Antibody mutations against mannose-6-phosphate isomerase

The target is a mannose-6-phosphate isomerase of the cupin superfamily, or possibly one domain of it: MVYQINIEKETLNNNYFRKVLNTTNTQQLVVMSIKPGENIPSEIHPKIDQFIRVEKGNIIAKINGIETNKLSDGDAIMIPANTQHEIINPSTTEHCKLYTIYSPPNHPPNRVDIEKPKEDEHEDEKYEKKYLKYKNKYLLLKKSEQ

The starting antibody Fv, numbered sequentially along each chain, is: VH: QVQLVQSGAEVKKPGESVKVSCKASGYTFTRYVMHWVRQAPGQGLEWMGWIFPKKGYTQYNEKFKGRVTITADKSTSTAYMELSSLRSEDTAVYYCARLGKNGYYWGQGTTVTVSS VL: DIQMTQSPSSLSASVGDRVTITCKASQNILKLLAWYQQKPGKAPKLLISSASKLQSGVPSRFSGSGSGTDFTLTISSLQPEDFATYFCQQLASNPQTFGQGTKVEIK

All structures here are predicted, and every outcome comes from comparing modelled interfaces rather than from measurement.

The first variant, heavy R31G, leaves predicted binding unchanged. The arginine in CDR-H1 hydrogen bonds to target H122, whereas glycine gives up that bond and only grazes target Q84. The bond seems to be worth little, and the starting design remains the incumbent.

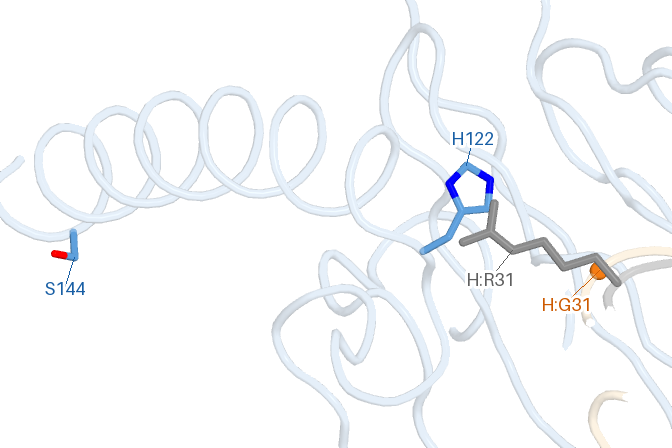
Heavy R31G near target H122 and S144, with the old side chain in gray, the new one in orange and target residues in blue. Throughout, dashed lines are the polar contacts of just the one model drawn; the description keeps to bonds found in a majority of the models.

Heavy W50L with heavy K54T, both in CDR-H2, underperforms in silico by a wide margin. In the incumbent, W50 lies against target I44 and N82, while K54 just brushes target H122. The variant cannot be placed reliably on the target. Losing the broad indole surface is the likelier cause, although the pairing prevents a firm assignment.

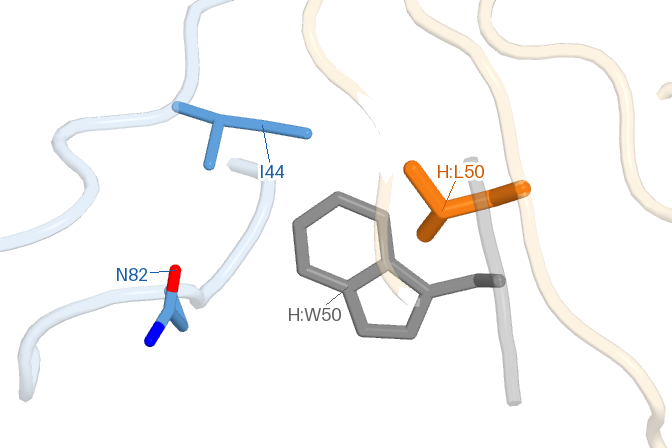
Heavy W50L with target I44 and N82.

With heavy L99F, predicted binding is unchanged. The CDR-H3 leucine rests on target N64, G65 and Q84, and phenylalanine meets the same residues only lightly. This largely polar patch apparently has no use for an aromatic ring, so leucine stays.

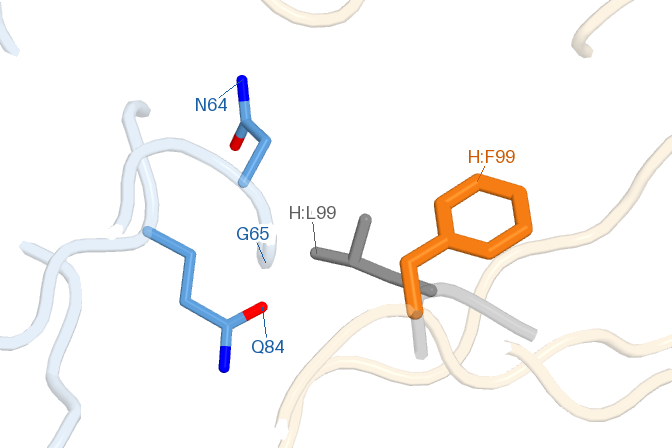
Heavy L99F with target N64, G65 and Q84.

Light S50K sharply reduces predicted binding. The CDR-L2 serine hydrogen bonds to the backbone of target E67, and with lysine no dependable pose emerges. A positive charge near a glutamate might look attractive, but a short side chain that reaches the backbone probably sits too close to the target to be swapped for a long one.

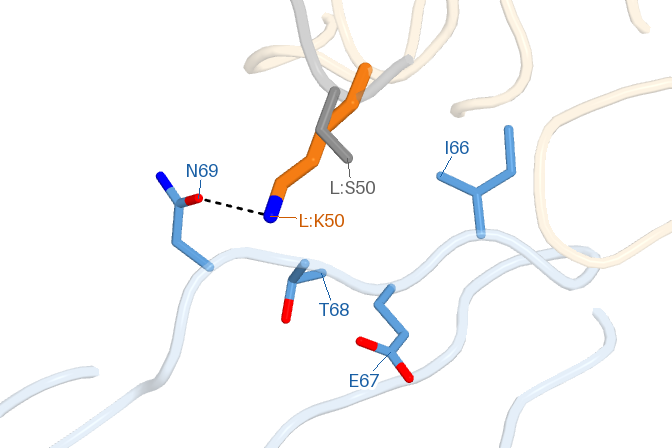
Light S50K beside target I66, E67, T68 and N69.

Heavy L99T outperforms the starting design in silico and becomes the incumbent. Threonine trades the leucine's packing on target N64, G65 and Q84 for a hydrogen bond to Q84. The pose shifts, and light Q96 now packs against target N64 and hydrogen bonds to it. The compact, beta-branched side chain may let the antibody seat better, so the gain need not come from the hydroxyl itself.

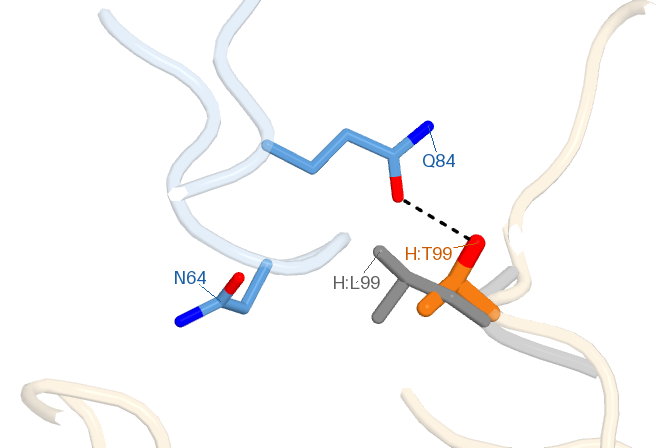
Heavy L99T with target N64 and Q84, the old binder laid onto the new pose.

Predicted binding is reduced when heavy K54R is combined with light N94G. Arginine forms a salt bridge with target E43, where the lysine has no persistent partner. Meanwhile, glycine in CDR-L3 loses the asparagine's hydrogen bond to the backbone of target N82, and the pose moves. That backbone bond may matter more than an exposed ion pair, but the mutations are not tested separately.

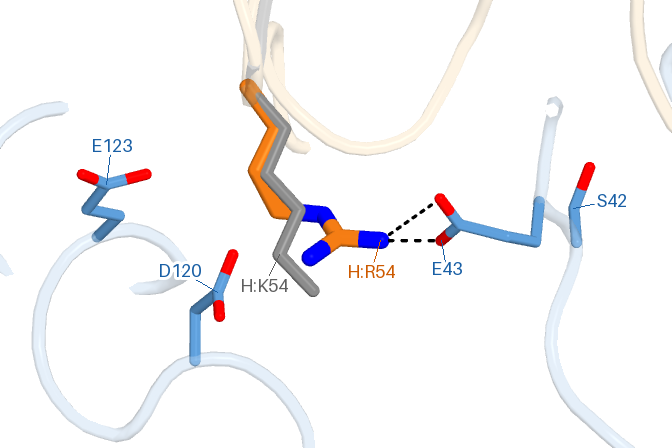
Heavy K54R near target S42, E43, D120 and E123, the old binder laid onto the new pose.

Heavy T99N together with light L91F underperforms in silico. Locally, little seems amiss. Asparagine still hydrogen bonds to target Q84, adds a bond to the backbone of target N64, and packs on N64 and G65. Phenylalanine in CDR-L3 keeps the leucine's backbone bond to N64 and its packing on target N64 and I66. Heavy K55 even gains a salt bridge with target E43. However, the backbone bond from heavy K101 to target K62 disappears, as does the bond from light Q96 to N64. Either larger side chain could be disturbing its neighbours, and both are dropped.

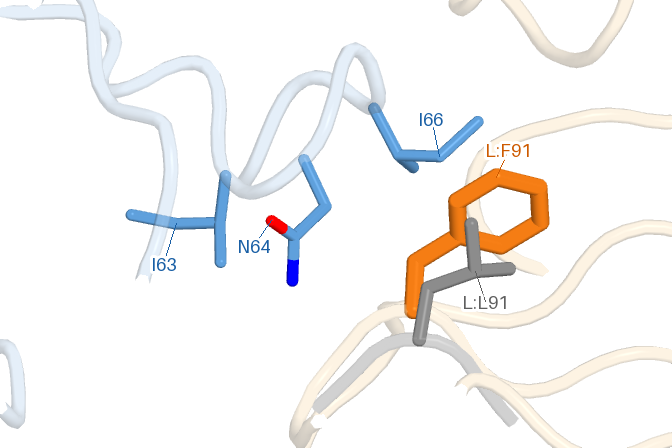
Light L91F with target I63, N64 and I66.

Heavy Q59Y with heavy G103L improves predicted binding, and both mutations pass into the incumbent. Tyrosine in CDR-H2 packs on target N82 as glutamine does, but offers a broader, more rigid face. In CDR-H3, the glycine skims target G65 and I66, while leucine makes no lasting contact. Heavy Y57 gains packing on target I44, and light Q96 loses its hydrogen bond to target N64. The contacts point toward the tyrosine, though this variant alone cannot divide the credit.

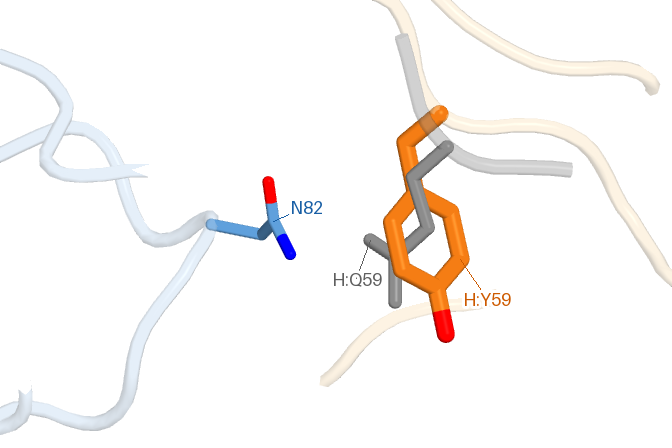
Heavy Q59Y with target N82.

Light K31N outperforms the incumbent in silico and is carried forward. The CDR-L1 lysine lies along target T68 and N69 and hydrogen bonds to N69. Asparagine keeps the T68 packing and bonds to the backbone of target E67 instead. A short amide holding the main chain plausibly fixes this loop better than a long, flexible lysine does.

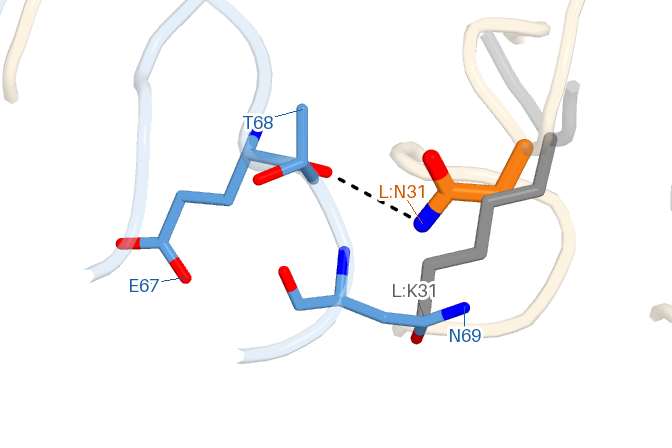
Light K31N with target E67, T68 and N69.

Heavy W50E reduces predicted binding. Tryptophan covers target I44 and N82, which glutamate hardly reaches. Here the position is changed alone, and the result suggests that it needs a large ring surface, which neither glutamate nor the earlier leucine supplies. A carboxylate is also a poor partner for isoleucine.

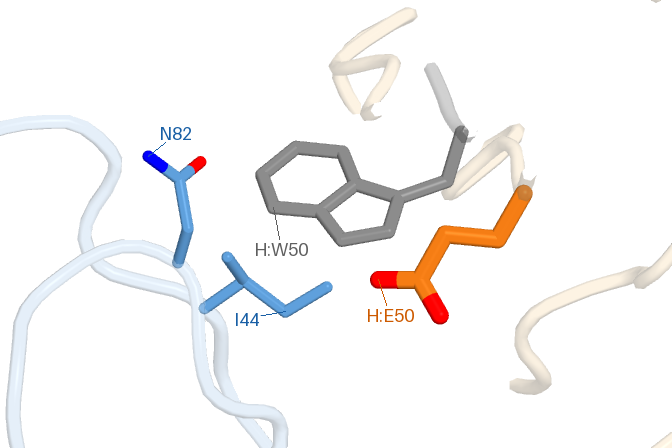
Heavy W50E with target I44 and N82.

Heavy R31S performs on a par with the incumbent in silico. By now the arginine makes only glancing contact with target Q84, E123 and D124. Serine packs on E123, and heavy Y32 picks up a hydrogen bond to D124. These contacts at the start of a target helix bring no evident benefit, and arginine is retained.

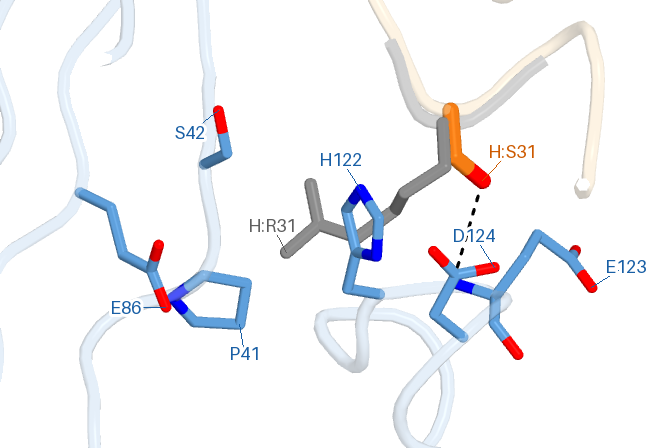
Heavy R31S near target H122, E123 and D124.

The reversion heavy Y59Q underperforms in silico. Both side chains pack on target N82, but the pose shifts with glutamine. Because heavy L103 is still present, this isolates a contribution from the tyrosine, whose ring may steady the antibody against N82. Whether L103 contributes anything remains open.

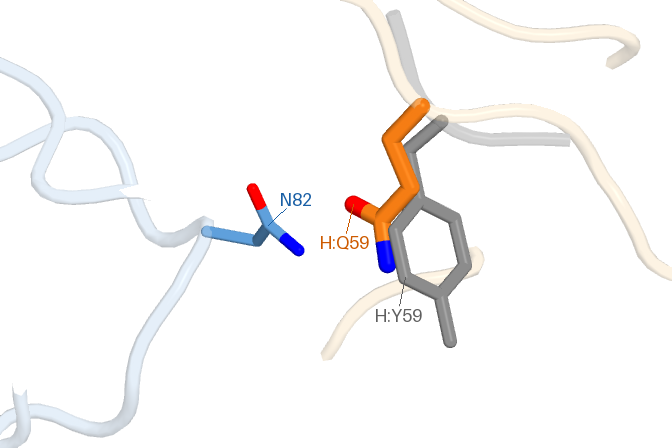
Heavy Y59Q with target N82.

For heavy Y32L with light S50N, predicted binding is greatly reduced. Neither tyrosine nor leucine at heavy 32 in CDR-H1 holds a consistent target contact. Asparagine at light 50 preserves the bond to the backbone of target E67 and adds packing on target I66. Yet the pose moves, light K53 loses its salt bridge with E67, and light L91 comes off target N64. Crowding at light 50 would fit both this result and the lysine variant, although a structural role for heavy Y32 cannot be excluded.

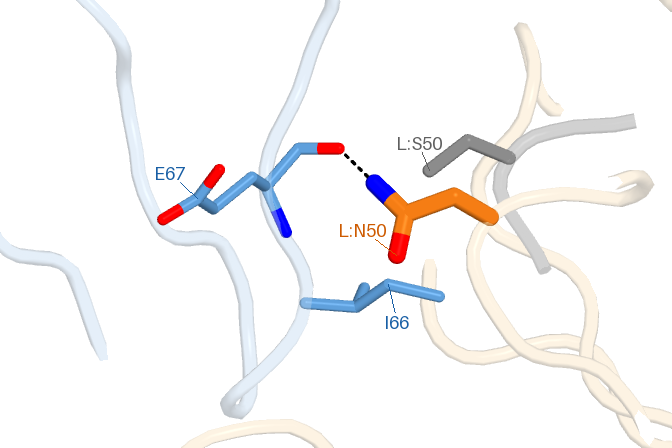
Light S50N with target I66 and E67.

Heavy F52W with heavy G100V makes no appreciable difference to predicted binding. In CDR-H2, tryptophan extends the phenylalanine's packing on target I44 to include E43. In CDR-H3, valine loses the glycine's faint contact with target G65, while heavy N102 gains a hydrogen bond to target K62. The mutations may each be neutral or may offset one another, and neither is kept.

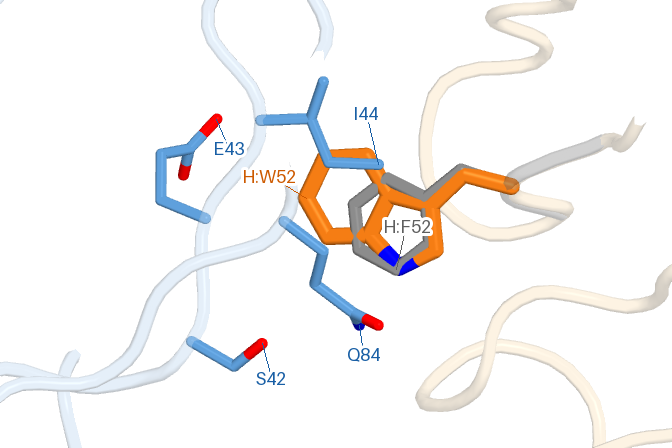
Heavy F52W with target S42, E43, I44 and Q84.

Predicted binding is unchanged by heavy T99I. In the current incumbent, threonine only grazes target N64 and Q84, and isoleucine is similarly light on target N64 and G65. Isoleucine has no hydroxyl, so a side-chain hydrogen bond appears dispensable at this stage. What the two share is beta-branching, which leucine, phenylalanine and asparagine lack, hinting that shape matters here. Threonine stays.

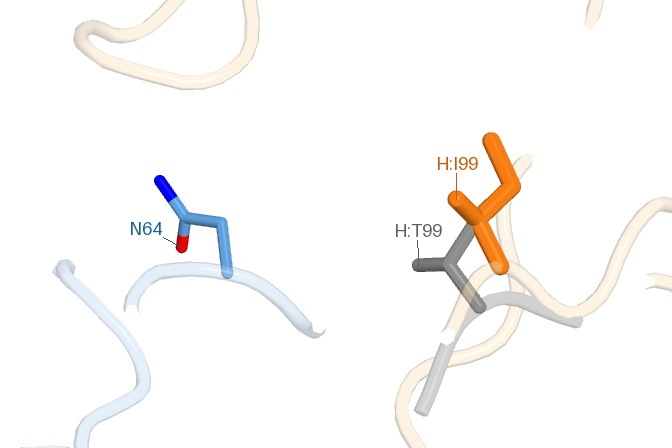
Heavy T99I with target N64.

Heavy R31P with light L33I matches the incumbent in silico without displacing it. Proline replaces the arginine's marginal contacts with packing on target H122, and heavy Y32 again hydrogen bonds to target D124. At light 33 in CDR-L1, leucine and isoleucine alike scarcely reach target I66. As with glycine and serine, heavy 31 seems indifferent to the change.

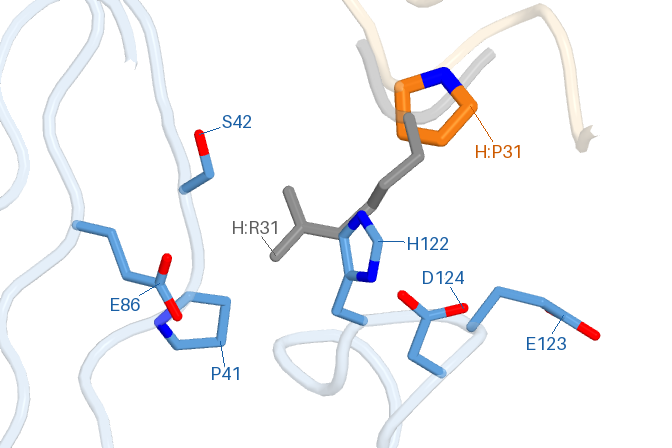
Heavy R31P near target H122, E123 and D124.

The best design overall carries heavy Q59Y, L99T and G103L together with light K31N. Its modelled interface is confident, and predicted binding is greatly improved over the start. Its sequence is: VH: QVQLVQSGAEVKKPGESVKVSCKASGYTFTRYVMHWVRQAPGQGLEWMGWIFPKKGYTYYNEKFKGRVTITADKSTSTAYMELSSLRSEDTAVYYCARTGKNLYYWGQGTTVTVSS VL: DIQMTQSPSSLSASVGDRVTITCKASQNILNLLAWYQQKPGKAPKLLISSASKLQSGVPSRFSGSGSGTDFTLTISSLQPEDFATYFCQQLASNPQTFGQGTKVEIK

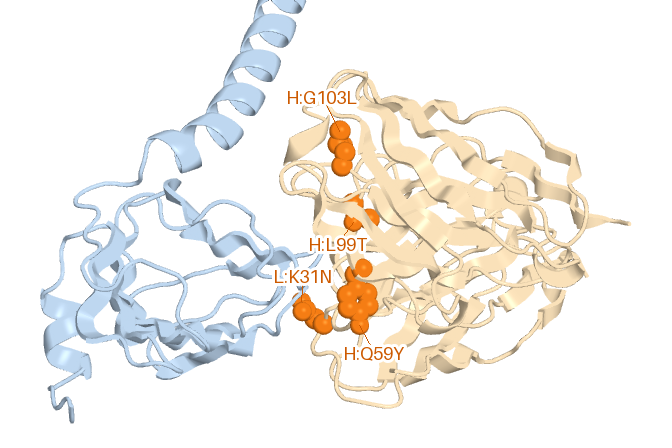
The final complex, with the target in pale blue, the binder in pale orange and side chains that differ from the start as orange spheres.

The predictions favor a binder that holds two patches of this target. Target I44, P46 and N82 suit broad aromatic side chains: heavy W50 on I44 and N82, F52 on I44, Y57 on I44 and P46, and Y59 on N82. The evidence is clearest for W50 and Y59, each of which outperforms a polar replacement in silico. Alongside them, light N94 bonds to the N82 backbone and heavy V33 packs on target Q84.

The target stretch from K62 to T68 suits aliphatic packing combined with backbone hydrogen bonds. Light L32 covers I63, I66 and T68, while light L91 packs on N64 and I66 and bonds to N64 through its own backbone. Light S49 rests on I66, light Q96 rests on N64, and the backbone of heavy K101 bonds to K62. At target E67, the models favor short polar residues, light N31 and S50, for the backbone, with light K53 pairing with the carboxylate. Heavy 99 appears to do best with a beta-branched residue.

The predictions argue against enlarging light S50 or removing the rings at heavy 50 and 59, and more tentatively against losing light N94. They show little to gain from varying heavy 31 near target H122 to D124, and the variants that add salt bridges to target E43 underperform in silico. New contacts appear to be of little use when established ones are lost along the way.